The target was a bacterial cyclophilin-like fold protein.

Target sequence: MKIKITAGGRTLTATLEDNPTSRALMEKLPLTLPMMDLYGREMCYHFAEPLPTGMLTSKGYAVGDLAYWPPRHSLVILYRQNGEHFERQHMGHIDSGVGLFEGIGDTEVLFETAE

Starting binder sequence: QRIRLDAAGRRALRNARNLVRELERGGRKATAEDAASFRRNLARIYRFFAENGAAREAEEVGYFLERMLYNEYPVAALRSTVEALERRVERPQ

Here is the predicted structure of the unmutated complex.
């Protein structure tokens, strides 16, 4: 499954894996989400209600990963490596250009299906 | 704009920064006691933000504090959090 992610006037593509969380996100698109730029490492949005999850992982993440952190219903874009391991649903990966988020600050992020 | 911490909050931030410096210079991992100390200092700062209307800053610190309950404490994660706090507050003279 492919999506487009637009922030700061630039559009990136991401490839989502087929799992319950990614499917739930796809059903909600298009979404414009007010995302917080947290501690120089991730963009984060907390859904009001939890998304369904499949198999969670605590293994290390790659820069560019999209994930869902269940405790706060958080969709996250992991744009910088800091060595953290946290239990999450891996959702997919931004194909290229995730570095646009470095220094971007809190901003709206548009998520759309890509055909 | 930058937030002025009270004296206790400034001390807590200095303690958190000093721990990061010690871990980096020593090339070592945080122990459970180091992590507990870091969390106590951040909790003090969290309370200040929450009590003084700094909701966005409180959310960021609170999110990291909650994330720490589930994670190992790599020094880079601790450093990133301290740096984020330092960008939100006035530096002492």
């Amino acid at each position: 499954m492919k999506i487009k992610i637009t922030a700061g006037g630039r559009t990136l593509t991401a490839t989502l894996e087929d799992n319950p969380t990614s499917r739930a996100l796809m059903e909600k698109l298009p979404l414009t989400l007010p995302m917080m730029d947290l501690y120089g490492r991730e963009m984060c949005y907390h859904f009001a209600e939890p998304l369904p999850t499949g198999m969670l992982t605590s293994k290390g993440y790659a820069v560019g990963d999209l994930a869902y952190w269940p405790p706060r219903h958080s969709l996250v874009i992991l744009y910088r490596q800091n060595g953290e391991h946290f239990e999450r649903q891996h959702m997919g990966h931004i194909d290229s250009g995730v570095g646009l988020f470095e220094g971007i600050g809190d901003t709206e992020v548009l998520f759309e299906t890509a055909e | 704009q930058r937030i002025r911490l009270d004296a206790a909050g400034r001390r807590a931030l200095r303690n958190a920064r000093n721990l990061v410096r010690e871990l980096e210079r020593g090339g070592r991992k945080a122990t459970a006691e180091d992590a507990a100390s870091f969390r106590r200092n951040l909790a003090r700062i969290y309370r200040f933000f929450a009590e003084n209307g700094a909701a966005r800053e409180a959310e960021e610190v609170g999110y990291f504090l909650e994330r720490m309950l589930y994670n190992e404490y790599p020094v880079a994660a601790l450093r990133s959090t301290v740096e984020a706090l330092e960008r939100r507050v006035e530096r002492p003279q």

All structures and binding outcomes described here were predicted by computation, and none was measured in an experiment.

The first trial, Ser80Asp in helix 4 of the binder, ranked better than the starting design. The serine had only grazed the target's Tyr39 and Asn82. The aspartate formed a salt bridge with target Arg80 and a hydrogen bond to Asn82, so the gain probably came from giving those loop residues a carboxylate to pair with. The swap was kept.

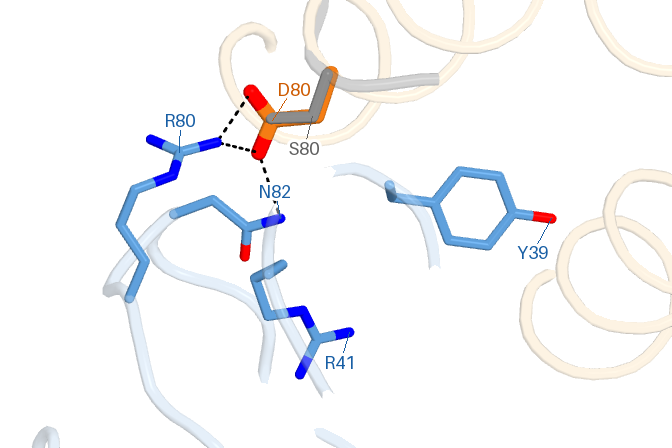
Ser80Asp, with the old side chain in gray, the new one in orange, and target Tyr39, Arg41, Arg80 and Asn82 in blue. The close-ups each come from a single predicted structure, whose polar contacts are dashed; a bond that most other predictions lack is treated as absent in the text.

Asn18Arg/Tyr63Asp/Ala84Ser came next and ranked far worse than the best design so far. From helix 3, the binder's Tyr63 had nestled against target Leu38, Glu42, Cys44, His46, Trp69 and Arg72, hydrogen bonding to Glu42. Aspartate made a hydrogen bond to His46 and a salt bridge to Arg72 but surrendered that packing. Binder position 84 also lost its contact with target Tyr39, while position 18 stayed off the interface. The missing ring was the likeliest cause, though it was not tested separately.

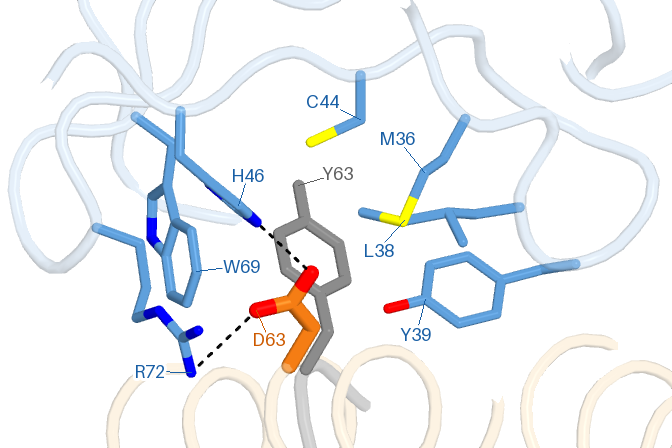
Tyr63Asp among target residues including Leu38, Cys44, His46, Trp69 and Arg72.

Ala54Asn, in a binder loop, left the ranking about where it was. Neither side chain had a lasting contact with the target. A few contacts with target Tyr39 dropped away elsewhere at no apparent cost, and the alanine stayed.

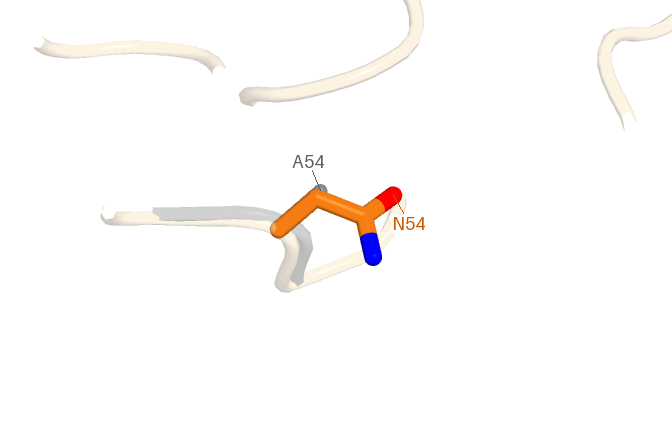
Ala54Asn, with no target residue near enough to be shown.

With Glu60Asp, in helix 3, the design ranked far worse. Both acids lay against target Leu38 and Tyr39, but only glutamate hydrogen bonded through its side chain to the Tyr39 backbone. Hydrogen bonds from binder Gly62 to target Arg72 and from binder Asp80 to target Asn82 also disappeared. Since the charge was unchanged, the result suggested that reach mattered here, down to a single methylene.

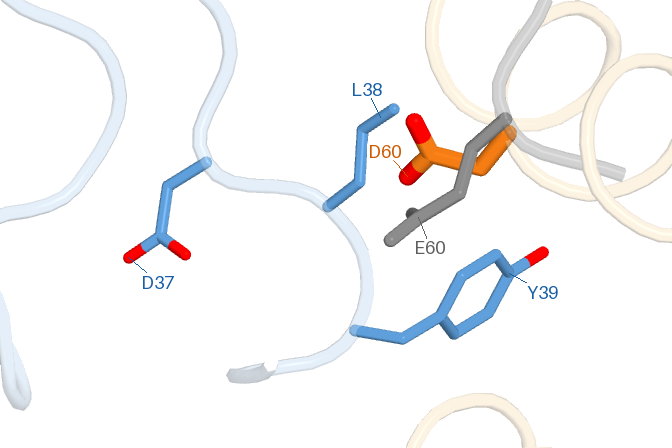
Glu60Asp beside target Asp37, Leu38 and Tyr39.

The fifth trial, Tyr63Arg, ranked far worse. Arginine still lay against target Leu38, Cys44 and Trp69, and it made a salt bridge with Glu42 and a hydrogen bond to Tyr39, but the tyrosine's packing against His46 and Arg72 was gone. Apparently new polar bonds from a flexible, charged chain could not replace a flat ring fitted to this partly hydrophobic surface.

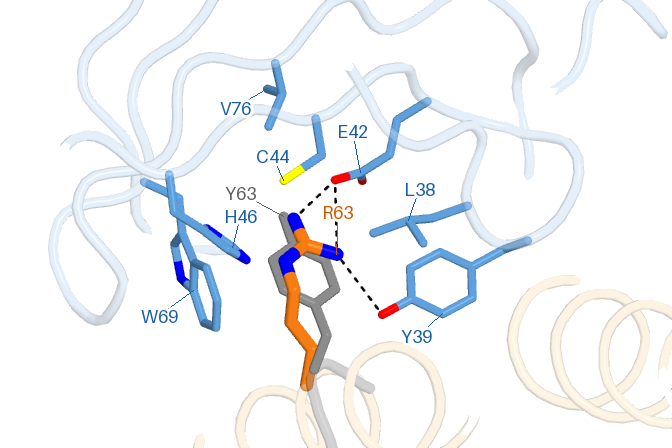
Tyr63Arg with target Leu38, Tyr39, Glu42, Cys44, His46 and Trp69.

Tyr63Trp/Ala77Tyr produced a design that ranked far worse. Tryptophan preserved contact with target Leu38, His46, Trp69 and Arg72, but it lost Cys44 and Glu42 and hydrogen bonded to His46 instead. On helix 4, the new Tyr77 leaned on target Asn82 and Glu84 and hydrogen bonded to the latter. Either swap could have done the damage, but one reading was that the larger indole, with no hydroxyl for Glu42, fitted poorly.

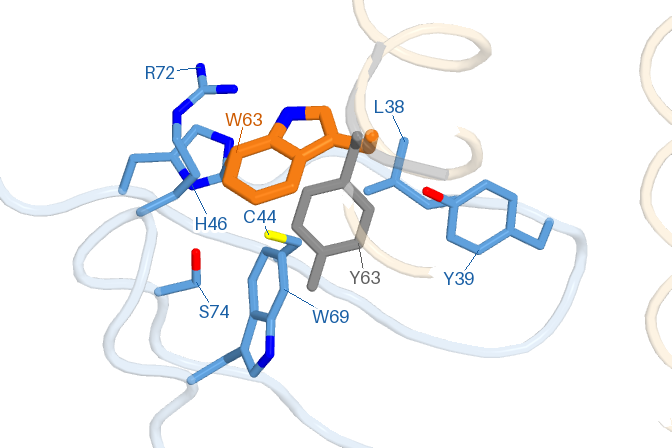
Tyr63Trp amid target Leu38, Cys44, His46, Trp69 and Arg72.

Glu66Asp/Tyr70Glu, a pair of swaps in helix 3, ranked better. The shorter Asp66 retained the salt bridge to target Arg72 and the contact with Trp69. Binder Tyr70 had rested on target Trp69 and Pro71, whereas Glu70 only brushed Phe86 and Glu87. Contacts were lost on balance, so they did not explain the gain, and neither swap could be credited alone. Both were carried forward with Asp80.

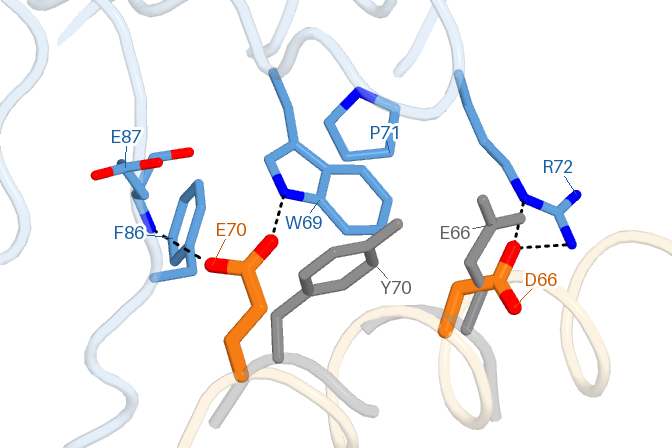
Glu66Asp/Tyr70Glu near target Trp69, Pro71, Arg72, Phe86 and Glu87.

In the eighth trial, Tyr63Glu/Asp66Glu/Ala76Gly ranked worse than the best design so far. Glu63 hydrogen bonded to target His46 and touched Trp69, but it gave up most of the ring's packing and put a negative charge near target Glu42, both plausible costs. Binder Glu66 kept the aspartate's partners, while Gly76 in helix 4 nearly lost touch with target Asn82.

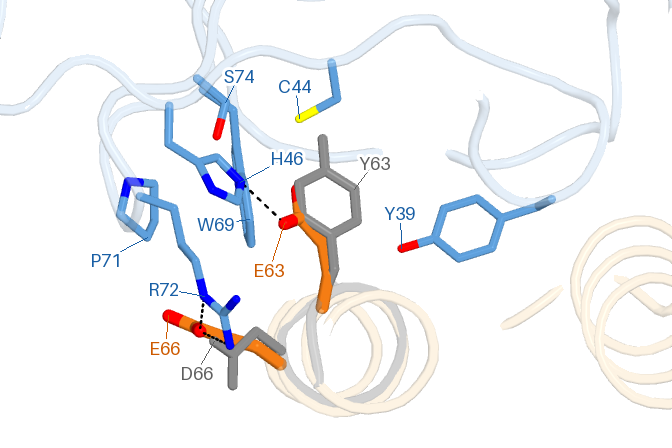
Tyr63Glu/Asp66Glu facing target Tyr39, Cys44, His46, Trp69 and Arg72.

The design ranked better with Arg10Ala/Glu22Arg/Thr81Ile. Binder positions 10 and 22, in helix 1, made no persistent target contact before or after. In helix 4, Thr81 had scarcely reached target Tyr39, and isoleucine now packed against it. A larger hydrophobic group beside that ring was a reasonable explanation, although the helix 1 swaps might have helped indirectly. All three became part of the best design so far.

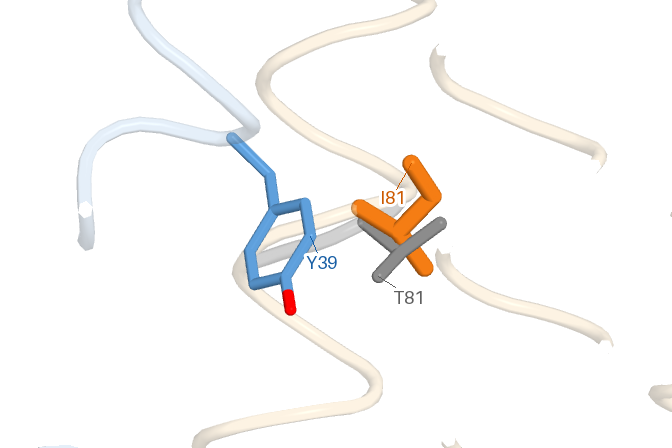
Thr81Ile next to target Tyr39.

Arg56Leu/Asp66Gly/Arg67Lys, all in helix 3, ranked far worse. Binder Arg56 had lain along target Met36, hydrogen bonded to the Asp37 backbone and paired with Asp106; leucine managed only a glancing contact with Asp106. Gly66 lost the salt bridge to target Arg72 and may also have loosened the helix. Lys67 preserved the arginine's contacts with target Glu42, Trp69 and Phe86 and added bonds to Tyr39 and Glu84, so suspicion fell mainly on the other two swaps.

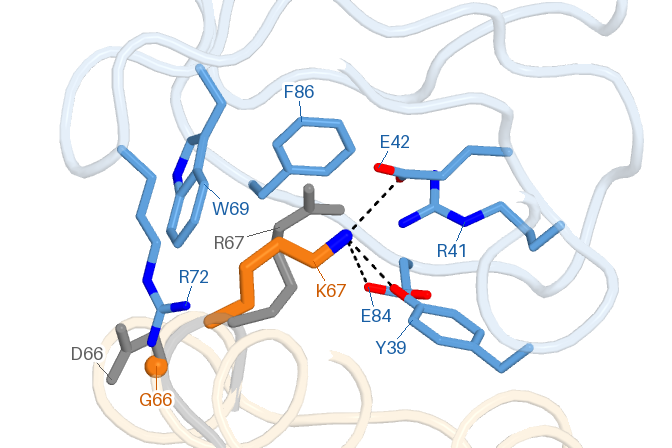
Asp66Gly/Arg67Lys with target Tyr39, Glu42, Trp69, Arg72, Glu84 and Phe86.

Asn71Trp/Ala76Ser made little difference to the ranking and was not retained. The binder's loop residue Asn71 had touched target His85 and hydrogen bonded to its backbone, whereas tryptophan found no stable partner. Ser76 added a hydrogen bond to the backbone of target Asn82. The loss and gain may have cancelled, or neither may have mattered much.

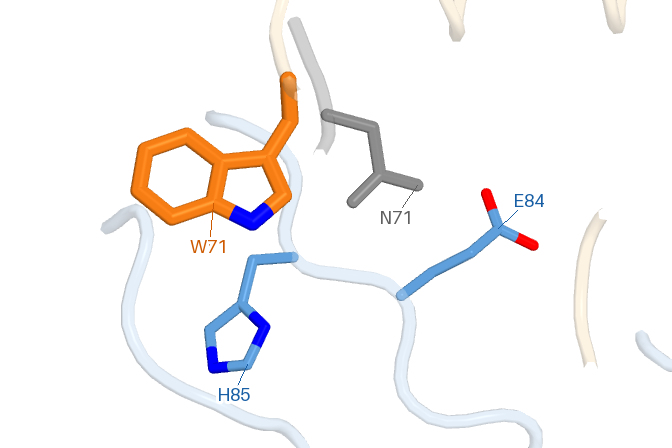
Asn71Trp near target Glu84 and His85.

The twelfth trial, Glu59Tyr/Glu70Asp, ranked about level with the best design so far. In helix 3, Tyr59 kept the glutamate's contact with target Met36 and hydrogen bond to His46, but not its salt bridge to Arg72. By this stage binder Glu70 was modelled against target Trp69, hydrogen bonding to it and to the Glu87 backbone, and the shorter aspartate lost all of that. Those interactions seemed dispensable or compensated, and neither swap was adopted.

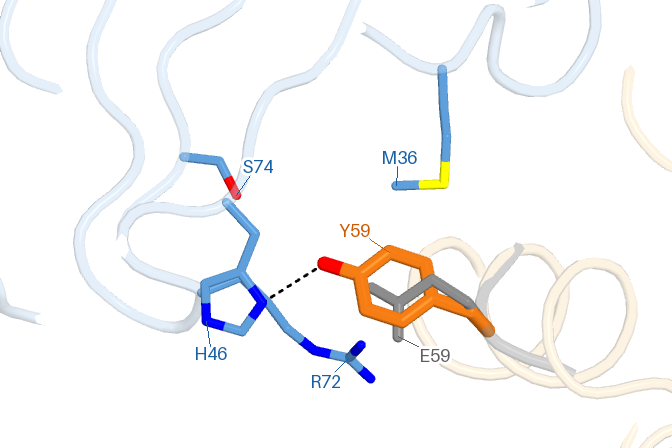
Glu59Tyr alongside target Met36, His46, Arg72 and Ser74.

Glu59Gln/Asp66Pro/Pro74Ser ranked worse. Gln59 stayed against target Met36 but no longer bonded to His46 or Arg72. Pro66 also forfeited a salt bridge with Arg72, and proline, lacking a backbone NH, tends to disrupt a helix. In the binder's loop, Ser74 gained a hydrogen bond to the target's Asn82 backbone but lost contact with Glu84. Removing both acidic partners of Arg72 may have contributed to the decline.

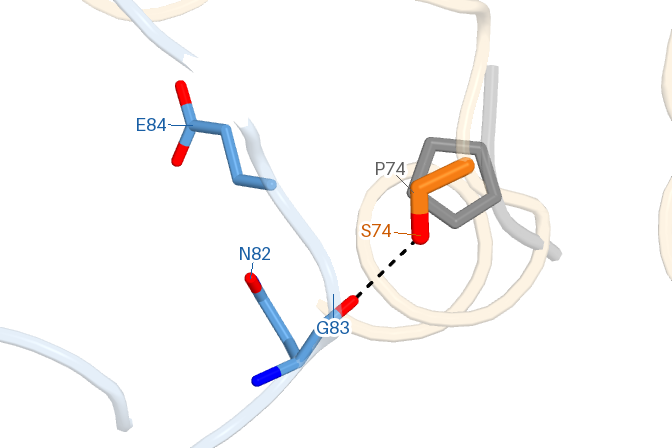
Pro74Ser by target Asn82, Gly83 and Glu84.

After Glu60Tyr/Ala77Ser/Ala84Val, the design ranked far worse. Tyr60 reached target Met36 and Asp106 but lacked the glutamate's hydrogen bond to the Tyr39 backbone, and binder Arg56 lost its bond to the target's Asp37 backbone. Ser77 traded contact with target Glu84 for a hydrogen bond to Asn82, and Val84 remained against Tyr39. The parallel with Glu60Asp pointed to position 60, without clearing the other swaps.

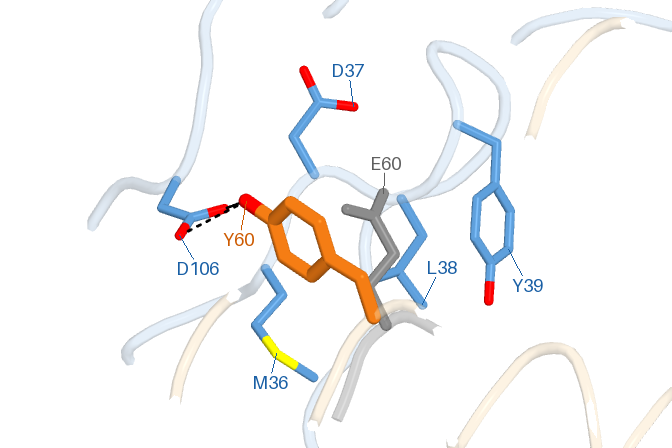
Glu60Tyr with target Met36, Asp37, Leu38, Tyr39 and Asp106.

The ranking was essentially unchanged by Asn71Asp/Ala76Val/Ala84Gln, and these swaps were set aside. Val76 and Gln84 touched target Asn82 and Tyr39 respectively, as the alanines had. Asp71 let go of target His85, and binder Glu70 lost its hold on target Trp69 and Glu87. This again suggested that the hydrogen bonds around the end of helix 3 added little to predicted binding.

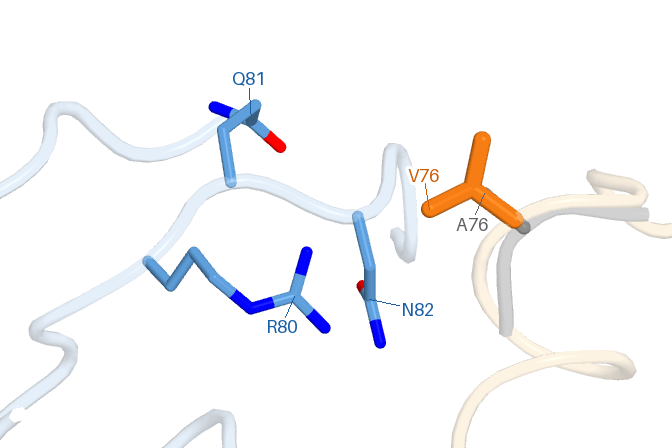
Ala76Val beside target Arg80, Gln81 and Asn82.

In the sixteenth trial, Glu59Lys/Ile81Ser ranked worse. Lysine kept the contact with target Met36 but lost the bonds to His46 and Arg72, and its positive charge was probably unwelcome near that arginine. Ser81 was left with only slight contact to target Tyr39. The outcome was consistent with a useful role for the isoleucine, though the two effects could not be separated.

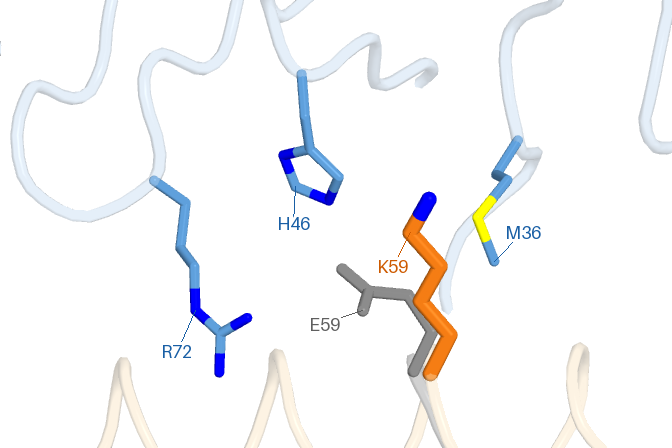
Glu59Lys opposite target Met36, His46 and Arg72.

Glu60Arg/Tyr63His ranked far worse than the best design so far. Arg60 formed a salt bridge with target Asp106 but made no hydrogen bond to the Tyr39 backbone, and binder Arg56 again lost its bond to target Asp37. The smaller His63 ring hydrogen bonded to target Tyr39 and His46 while losing Glu42, Cys44 and Arg72. New polar contacts seemingly did not repay the ones they displaced.

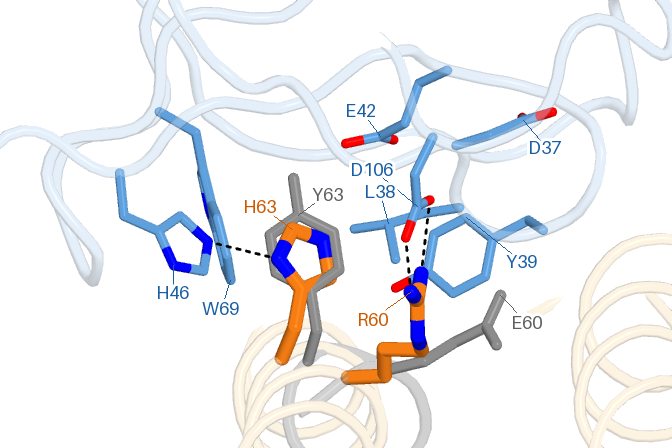
Glu60Arg/Tyr63His among target Leu38, Tyr39, Glu42, His46, Trp69 and Asp106.

With Glu60Asp/Tyr63Trp/Arg67His, the design ranked far worse. Asp60 touched only target Leu38, Trp63 lost Tyr39, Glu42 and Cys44, and His67 exchanged the salt bridge to Glu42 and the contact with Phe86 for a hydrogen bond to Glu84. Glu60Asp had already been very costly alone, and depriving target Glu42 of its partners plausibly added to the harm.

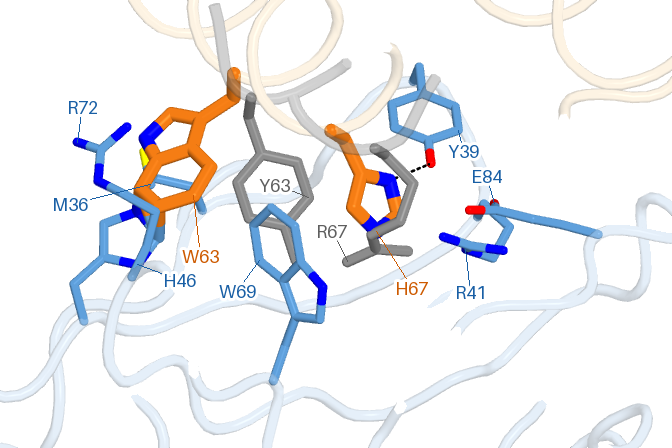
Tyr63Trp/Arg67His with target Tyr39, Arg41, His46, Trp69, Arg72 and Glu84.

The best design overall came from the ninth trial and carried Arg10Ala/Glu22Arg/Glu66Asp/Tyr70Glu/Ser80Asp/Thr81Ile. It ranked far better than the start, and its interface was predicted with confidence.

Final binder sequence: QRIRLDAAGARALRNARNLVRRLERGGRKATAEDAASFRRNLARIYRFFAENGAAREAEEVGYFLDRMLENEYPVAALRDIVEALERRVERPQ

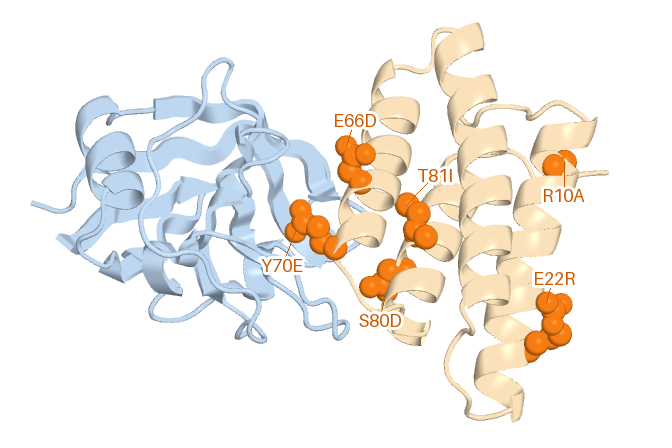
The whole final complex, with the target in pale blue, the binder in pale orange, and side chains that differ from the start as orange spheres.

Against this target, the predictions favored an interface built on binder helix 3, with Tyr63 packed between target Leu38, Cys44, His46 and Trp69 and bonded to Glu42, and with Glu60 long enough to bond to the target's Tyr39 backbone. Every design that replaced either ranked worse, usually by far. The evidence around them came from combined swaps. It supported keeping Arg56 for target Asp37 and Asp106, an acid at 66 for target Arg72, a positive side chain at 67 for target Glu42, and a residue at 59 that hydrogen bonded to target His46, as glutamate and tyrosine did.

On helix 4, the predictions favored aspartate at 80, facing target Arg80 and Asn82, and, less certainly, a hydrophobic residue at 81 against target Tyr39. Binder positions 54, 70, 71, 76 and 84 each tolerated some change. The changes to avoid were shortening or replacing Glu60, exchanging Tyr63 for a charged residue or even another ring, and probably putting glycine or proline at 66 or lysine at 59.